The surface this antibody Fv covers on a bacterial DUF1902 domain-containing protein has two parts. One is a stretch of strands and loops dotted with acidic and nonpolar side chains, and the other is a helical face where charged residues lie beside hydrophobic ones. The structures here are models, so every effect on binding is likewise computed rather than measured.

Target sequence: MLIGKELHIDVFWDEEACVWVATSEDVPGLVTEADTQEDLMKKLRVMLPELLELNGVHIGREIPIEVSSKRKELLHLALAC

Starting antibody, numbered sequentially along each chain: VH: EVQLQESGPSLVKPSQTLSLTCSVTGDSVTRGRQSWIRKFPGNKLEYMGYIAGRDRIHYHPSLKSRISITRDTSKNQHYLQLSSVTTEDTATYYCANNKGAYWGEGTLVTVSA VL: DIVLTQSPATLSVTPGDSVSLSCRASQSVEDFLHWYQQKSHESPRLLIKYATTLLSGIPSRFSGSGSGTDFTLSINSVETEDFGMYFCQQDLLEPITFGGGTKLEIK

Predicted complex (target, then binder):
């Protein structure tokens, strides 16, 4: 049985800082980053319960999350003129 | 190669503001974390805080009311300001970047009347 | 705050000995545990990131192990240039914290 609604986590690549950044409108105070999305998920697993408790949100045994990831890149091609 | 160099006063009086500059060459101050760490007498290290991309800032809670970390991307520098210093702020101050991959040489700051 | 407890505080050895330095976290830091060396009159130097990954240029006699709350830095056959302070540091949760350090000194 899920408790409450699914938390939406926005993840994006910060090209200037060269890190993945996580934020959420559903989790006040969530701003963190990591070198890889795998490391970011490790941090989120610890941070989300703490932030939800600090925000007074009752949490059960499970916290359903949806992670949306975005990364913009330039694909460099070897073009002949 | 990345190089960091701290600059600023070596002696500060109590109640004044400590201001340090970190000059970075070989990398951009917008990349990763730009951090300040200090080492107290007795070999204790304190991670004071950092500024990261899009001006994301994190400060040690014990310093939060007194610390400011900023940067100037045009000069490729970042800065530490620590207000209302006491003799307990006497330490060697280091700037570092890229999660501690590169460190400055450190600068001893003594707070004394 | 996550407290990192390093032991022993001082470790006296003869060059050629193999040693292990301990870092214990007050709560799980996963593998977000990093090891630094600081020799006299030098800046800290990152040796190992994420508990086990040696940085480029670090001699292979250094190794790291552990996860969660218990971590070990091992030096196989200590050399004279290895004497100095060793610190662990976590960055899973803010504030980022350091351990109190282990001094590796010549017997």
């Amino acid at each position: 049985m899920l408790i409450g609604k699914e938390l939406h986590i926005d993840v994006f690549w910060d090209e200037e800082a060269c890190v993945w950044v996580a934020t959420s409108e559903d989790v006040p105070g969530l701003v963190t980053e990591a070198d890889t999305q795998e490391d970011l998920m490790k941090k989120l697993r610890v941070m989300l319960p703490e932030l939800l408790e600090l925000n007074g949100v009752h949490i059960g045994r499970e916290i359903p999350i949806e992670v949306s990831s975005k990364r913009k890149e330039l694909l460099h091609l070897a073009l002949a003129c | 190669e990345v190089q960091l160099q701290e600059s600023g006063p070596s002696l500060v009086k109590p109640s004044q503001t400590l201001s340090l500059t970190c000059s970075v060459t070989g990398d951009s101050v917008t990349r990763g974390r730009q951090s300040w760490i200090r080492k107290f007498p007795g070999n204790k290290l304190e991670y004071m805080g950092y500024i990261a991309g899009r001006d994301r800032i994190h400060y040690h809670p014990s310093l939060k009311s007194r610390i400011s970390i900023t940067r100037d991307t045009s000069k490729n520098q970042h800065y530490l300001q620590l207000s209302s210093v006491t003799t307990e702020d006497t330490a060697t101050y280091y700037c570092a970047n890229n999660k501690g991959a590169y460190w400055g040489e450190g600068t001893l700051v003594t707070v004394s009347a | 705050d996550i407290v990192l407890t390093q032991s022993p505080a001082t470790l006296s050895v003869t060059p050629g000995d193999s040693v292990s330095l301990s870092c214990r976290a007050s709560q799980s830091v996963e593998d977000f545990l990093h090891w630094y060396q600081q020799k006299s009159h030098e800046s800290p130097r990152l040796l190992i990131k994420y508990a086990t990954t040696l940085l480029s240029g670090i001699p292979s006699r250094f190794s790291g192990s552990g996860s969660g709350t218990d971590f070990t830095l091992s030096i196989n056959s200590v050399e004279t240039e290895d004497f100095g302070m060793y610190f662990c540091q976590q960055d899973l949760l803010e504030p980022i914290t350091f351990g109190g350090g282990t001094k590796l000194e010549i017997k």

The starting design is the first lead. Its heavy chain covers the strands and loops, pairing basic residues with target D14, E33 and D35. Its light chain lies along the helix, from target D39 to M47.

The heavy-chain R33Q variant should bind the target about as well as the current lead. In CDR-H1, the arginine forms a salt bridge with target E33 but also sits near the positive charge of target K43. Glutamine replaces both interactions with a hydrogen bond to E33. The lost attraction and the relieved repulsion may roughly cancel, and the mutation is not kept.

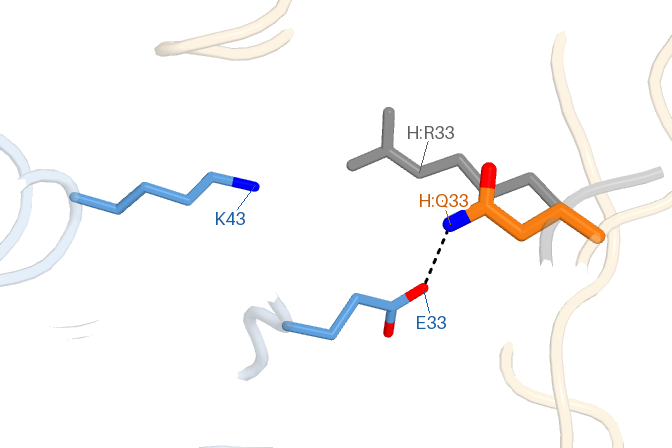
Heavy-chain R33Q is shown with target E33 and K43, with the old side chain gray, the new one orange and target residues blue. Here and below, any dashes link polar atoms that lie close in one sampled model; the text counts only contacts that most of the models share.

The light-chain E30N/F32S mutations are predicted to compromise affinity severely. Both lie in CDR-L1, where E30 only grazes target V46, while F32 rests against target D39, K42 and K43. Lysines have long hydrocarbon stems that an aromatic ring can cover and a serine cannot. Losing the ring is a plausible cause, but the mutations come together and the candidate cannot be placed reliably on the target.

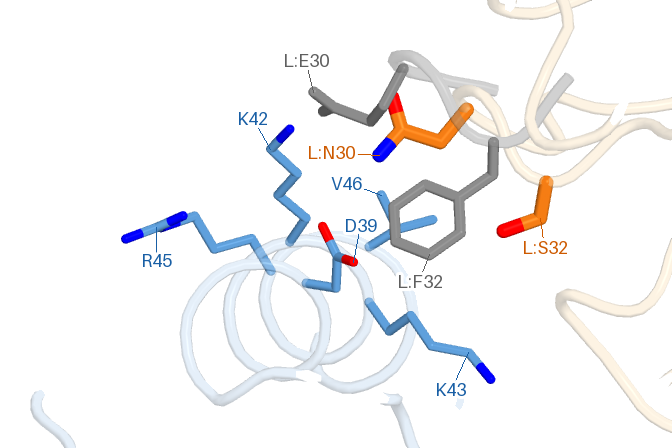
Light-chain E30N/F32S is shown with target D39, K42, K43, R45 and V46.

Light-chain E94L weakens predicted binding. Neither the glutamate nor the leucine at this CDR-L3 position touches the target consistently, so the contacts do not explain the loss. The glutamate stays.

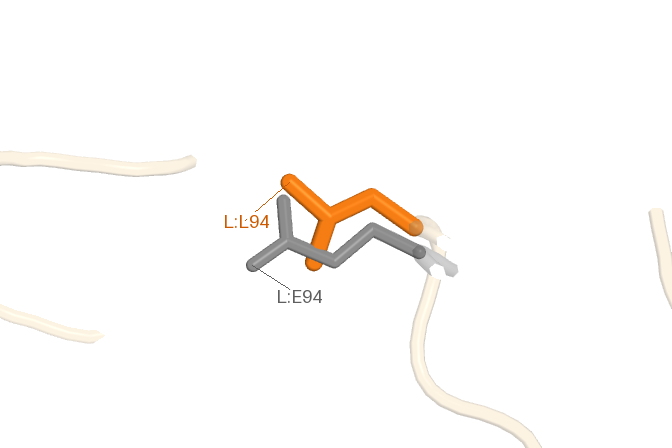
Light-chain E94L is shown with no target residue near enough to draw.

The variant combining heavy-chain R33M and light-chain F32D should bind far less tightly than the current lead. Methionine cannot form the salt bridge to target E33, and aspartate replaces a ring beside target D39 with a negative charge. Either could hurt, but the modeled complex is too uncertain to show what the new side chains do.

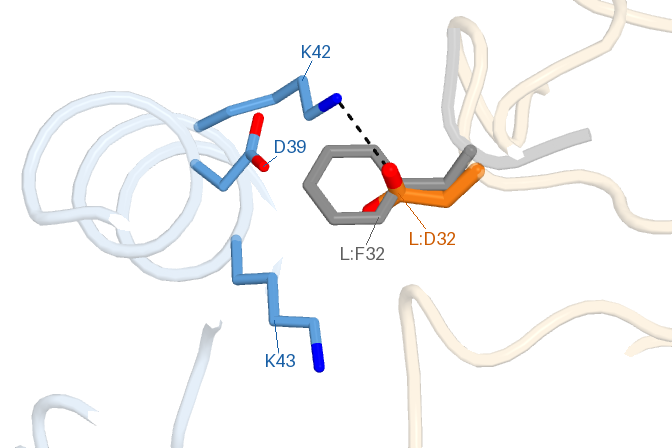
Light-chain F32D is shown with target D39, K42 and K43.

Together, the heavy-chain R33K and light-chain Y50K mutations boost predicted affinity, and this candidate becomes the current lead. In CDR-L2, the tyrosine's hydrogen bond to target D35 gives way to a lysine salt bridge with target D39, although target K42 is close by. Heavy-chain K33 loses the bridge to target E33 while remaining near K43, and light-chain L93 loses contact with target M47. The new charge pair looks like the favorable part, but neither mutation is tested alone.

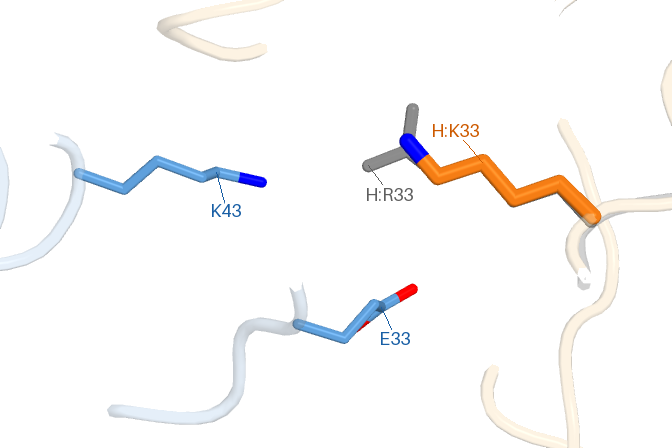
Heavy-chain R33K is shown with target E33 and K43.

Heavy-chain K33Q with light-chain L92I strengthens computed binding, and both are carried forward. Glutamine removes a positive charge near target K43 and hydrogen-bonds to target E33. In CDR-L3, isoleucine keeps the leucine's contacts with target K43 and V46, while neighboring L93 regains target M47. The gain comes despite two lost hydrogen bonds, from heavy-chain G32 to target A17 and from heavy-chain Y50 to target E33. Reduced repulsion and a better hydrophobic fit may both contribute.

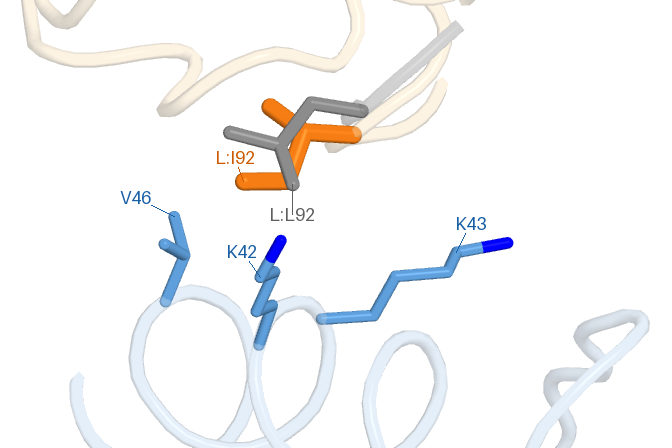
Light-chain L92I is shown with target K42, K43 and V46.

The variant with heavy-chain T30N and light-chain E30M should bind about as well as the current lead. The threonine skims target E16 and A17, and asparagine skims only E16. Methionine lies against target K42 as the glutamate does, which suggests that this contact does not need a negative charge. Neither mutation is retained.

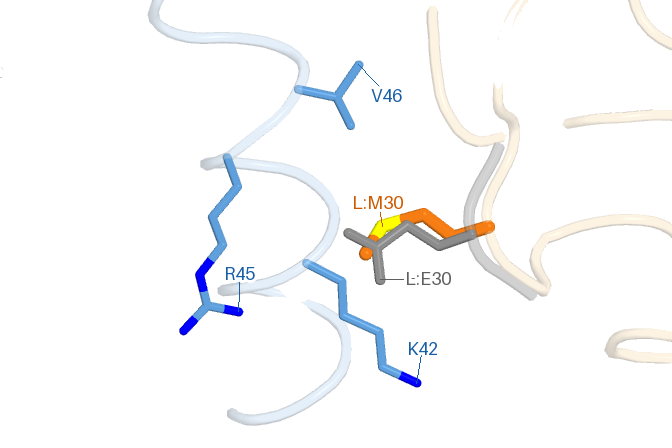
Light-chain E30M is shown with target K42, R45 and V46.

The heavy-chain Q33K and light-chain F32D mutations are expected to cut affinity sharply. Lysine still touches target E33, but gives up the hydrogen bond and returns a positive charge near K43. Aspartate only brushes target K43, where the ring spans D39, K42 and K43. Heavy-chain G32 recovers its backbone bond to target A17, evidently without making up the difference. Since an earlier lead tolerates heavy-chain K33, the missing ring is the likelier main cause.

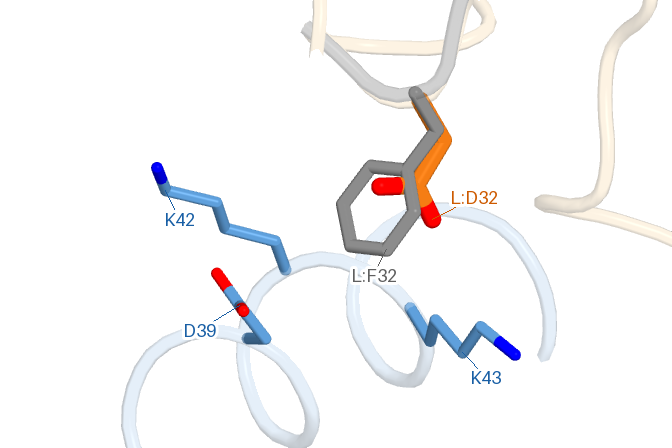
Light-chain F32D is shown beside target D39, K42 and K43.

Light-chain I92Q weakens binding in the model. Isoleucine contacts both target K43 and V46, whereas glutamine keeps only V46. Elsewhere, light-chain K50 settles against target D39 and heavy-chain R54 loses its packing against target D14. A polar amide is probably a poorer partner than a hydrocarbon for a valine and a lysine stem, and isoleucine stays.

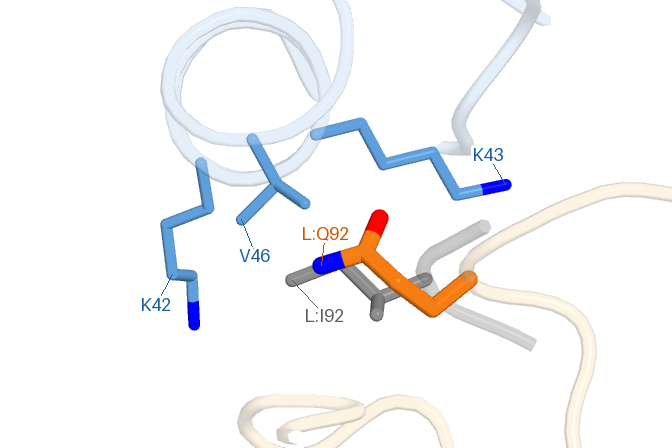
Light-chain I92Q is shown with target K42, K43 and V46.

The heavy-chain G32Y variant should bind about as tightly as the current lead. This CDR-H1 glycine has only a glancing contact with target A17, while tyrosine forms a backbone-to-backbone hydrogen bond with it. Glycine makes that same bond in other candidates, so the ring seems to add little and is not adopted.

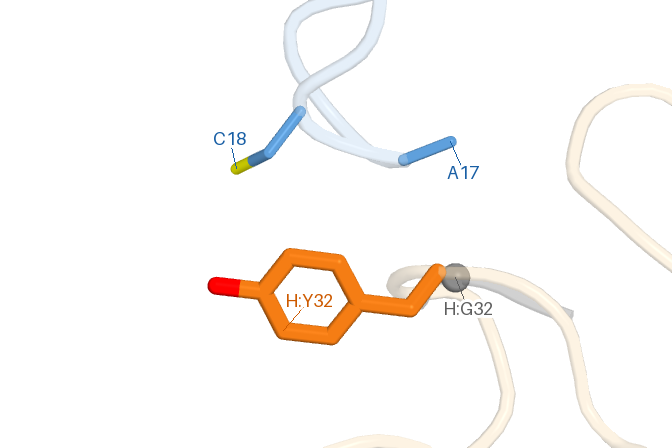
Heavy-chain G32Y is shown with target A17 and C18.

The heavy-chain G32I mutation is predicted to spare affinity. Isoleucine loses even the faint contact with target A17, and heavy-chain Q33 loses its hydrogen bond to target E33, while heavy-chain R31 comes to rest on target E16. The loop appears able to trade one contact for another. The lead keeps its glycine.

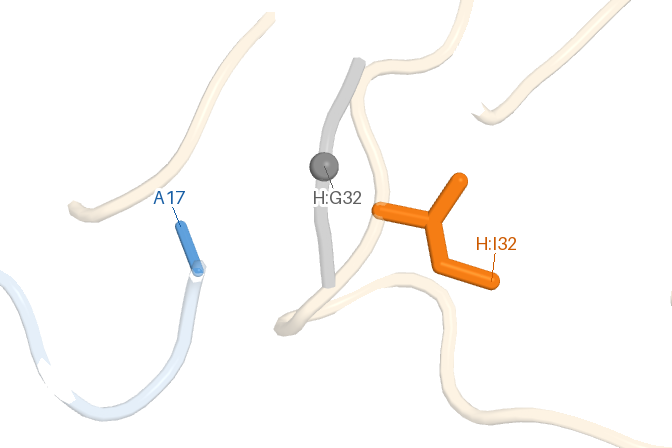
Heavy-chain G32I is shown with target A17.

Heavy-chain T30V with light-chain F32E greatly weakens predicted binding. Valine loses the threonine's marginal contacts with target E16 and A17. Glutamate gives up the ring's packing against the helix and puts a negative charge near target D39, forming no salt bridge with the nearby lysines. The bond from heavy-chain Q33 to target E33 also disappears. Another large loss involving light-chain F32 points to that position, though it does not isolate it.

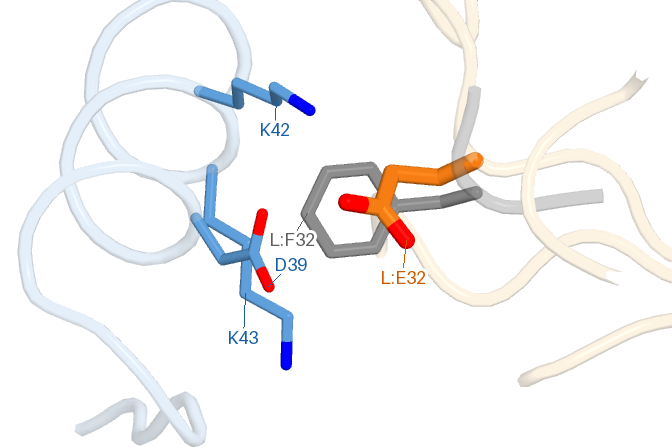
Light-chain F32E is shown with target D39, K42 and K43.

The heavy-chain A52S variant should bind more tightly than the current lead, and it takes over that role. The CDR-H2 alanine scarcely reaches target E33, whereas serine hydrogen-bonds to it. The backbone bond between heavy-chain G32 and target A17 also returns. Here a single mutation earns the credit, probably because a hydroxyl gives the carboxylate a partner with little added bulk and no added charge.

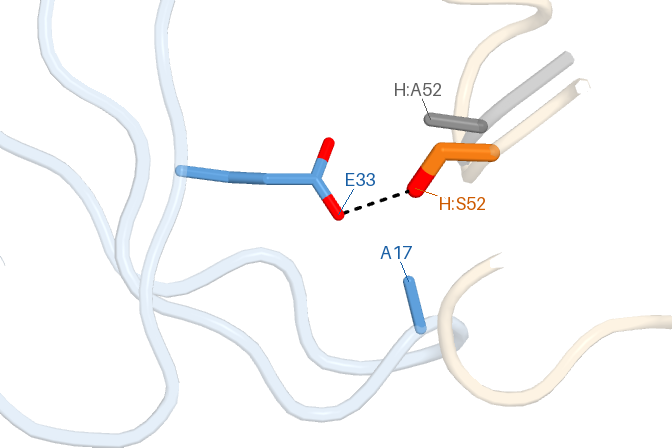
Heavy-chain A52S is shown with target A17 and E33.

The heavy-chain T30N mutation has little effect on computed affinity and is set aside. Asparagine lies against target E16 as threonine does, and adds a hydrogen bond to it. A new bond need not be a net gain, since polar groups must give up bonds to water to form it, and that may be the case here.

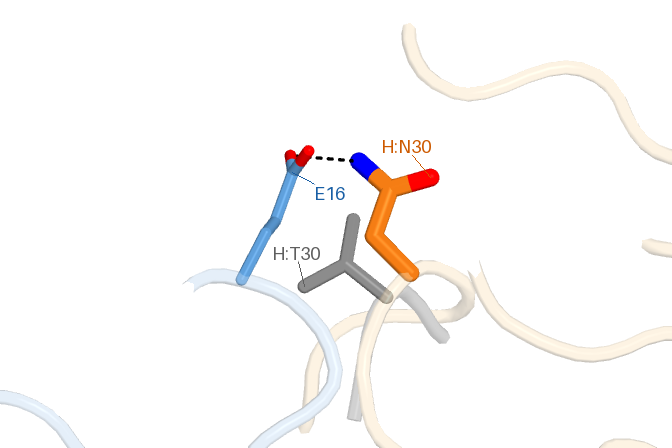
Heavy-chain T30N is shown with target E16.

Heavy-chain G32Q/S52T leaves predicted binding essentially unchanged. Glutamine touches target A17 and, like the glycine, hydrogen-bonds to its backbone. Threonine preserves the serine's bond to target E33 and adds some packing. Meanwhile, heavy-chain H58 replaces R56 against target V31, and heavy-chain T30 loses its packing on target E16. These exchanges appear to balance, and the lead stands.

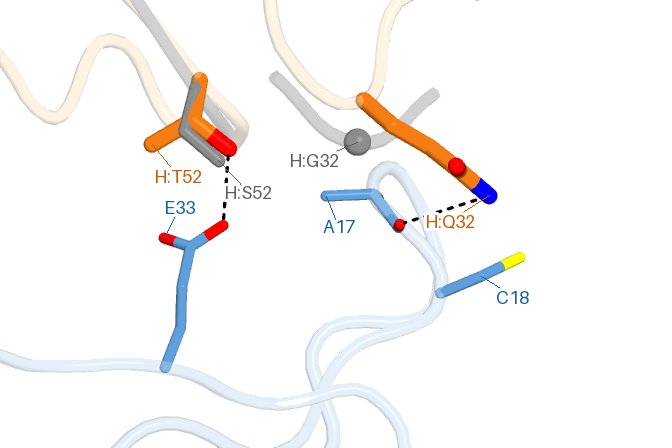
Heavy-chain G32Q/S52T is shown with target A17, C18 and E33.

The variant with heavy-chain K99Y and light-chain I92F should bind about as well as the current lead. In CDR-H3, tyrosine trades the lysine's salt bridge with target D35 for contact with V19 and a hydrogen bond to E33. Phenylalanine covers target K42 as well as K43 and V46, but light-chain L93 loses target M47. Gains may offset losses within or between the two sites, and neither mutation is kept.

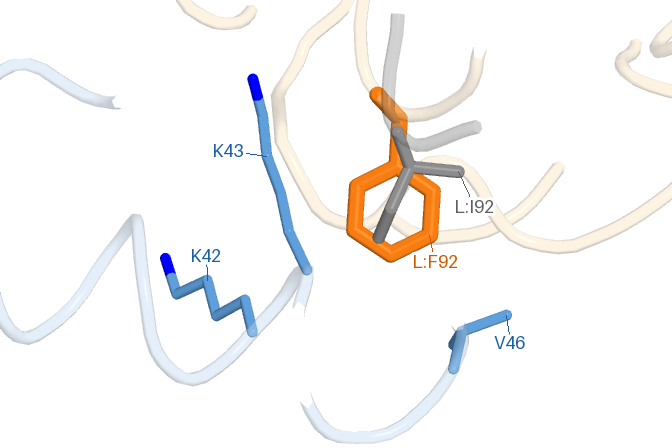
Light-chain I92F is shown with target K42, K43 and V46.

The heavy-chain R56Y and light-chain D31E mutations severely compromise modeled affinity. The CDR-H2 arginine bridges to both target D14 and E33 while lying across V21 and V31. Tyrosine touches only target T23 and V31. Heavy-chain S52 also loses its bond to target E33, and heavy-chain T30 its packing on target E16. Light-chain E31 retains the aspartate's salt bridge with target K42, so the missing arginine is the likelier cause.

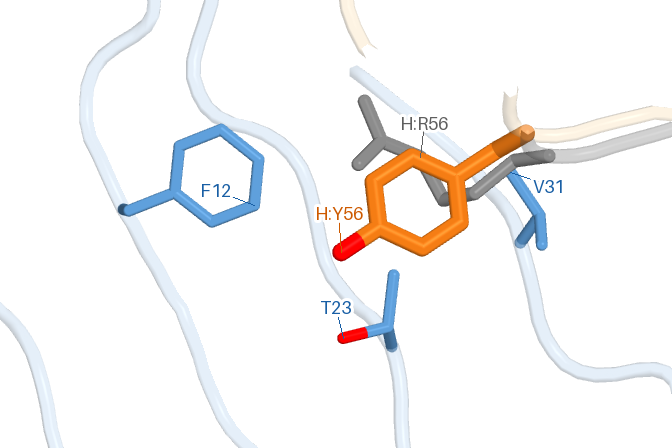
Heavy-chain R56Y is shown with target F12, T23 and V31, with the old binder laid onto the new pose.

Heavy-chain R56P with light-chain F32L is expected to weaken binding, and the lead is unchanged. Proline keeps contact with target V31 but loses V21 and both salt bridges. Leucine still covers target D39 and K42, though not K43. The loss is milder than in the other candidates that alter either position, perhaps because leucine preserves some of the ring's nonpolar packing, but the two effects cannot be separated.

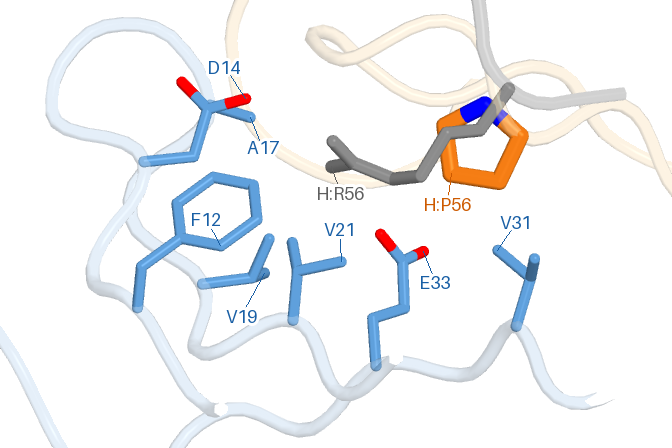
Heavy-chain R56P is shown with target F12, D14, A17, V19, V21, V31 and E33.

The best design overall carries heavy-chain R33Q/A52S and light-chain Y50K/L92I. It is predicted to bind far more tightly than the starting antibody, with moderate confidence in the modeled interface.

Final sequence: VH: EVQLQESGPSLVKPSQTLSLTCSVTGDSVTRGQQSWIRKFPGNKLEYMGYISGRDRIHYHPSLKSRISITRDTSKNQHYLQLSSVTTEDTATYYCANNKGAYWGEGTLVTVSA VL: DIVLTQSPATLSVTPGDSVSLSCRASQSVEDFLHWYQQKSHESPRLLIKKATTLLSGIPSRFSGSGSGTDFTLSINSVETEDFGMYFCQQDILEPITFGGGTKLEIK

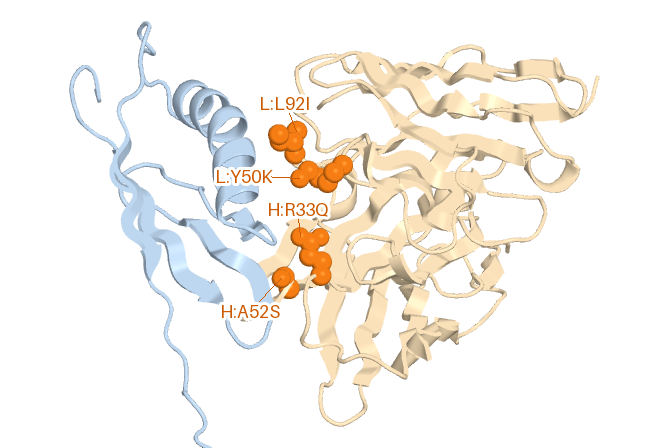
The final complex is shown with the target pale blue, the binder pale orange and the side chains that differ from the start as orange spheres.

On the target's acidic strands, the predictions favor an arginine at heavy-chain position 56, reaching target D14 and E33, supported by neutral hydrogen-bond donors to E33: a small hydroxyl side chain at heavy-chain 52 and, less certainly, glutamine at heavy-chain 33. Along the helix, they favor phenylalanine at light-chain 32 and a hydrophobic residue at light-chain 92, with light-chain L93 covering target V46 and M47. Complementary charges accompany this packing, with light-chain K50 facing target D39 and light-chain D31 facing target K42.

Heavy-chain positions 30 and 32 accept several side chains without predicted gain. The changes to avoid are a polar amide at light-chain 92, the unexplained light-chain E94L and, judging from paired mutations, a small polar or acidic residue at light-chain 32 or the loss of heavy-chain R56. In these models, the target's helix needs nonpolar cover despite its many charges.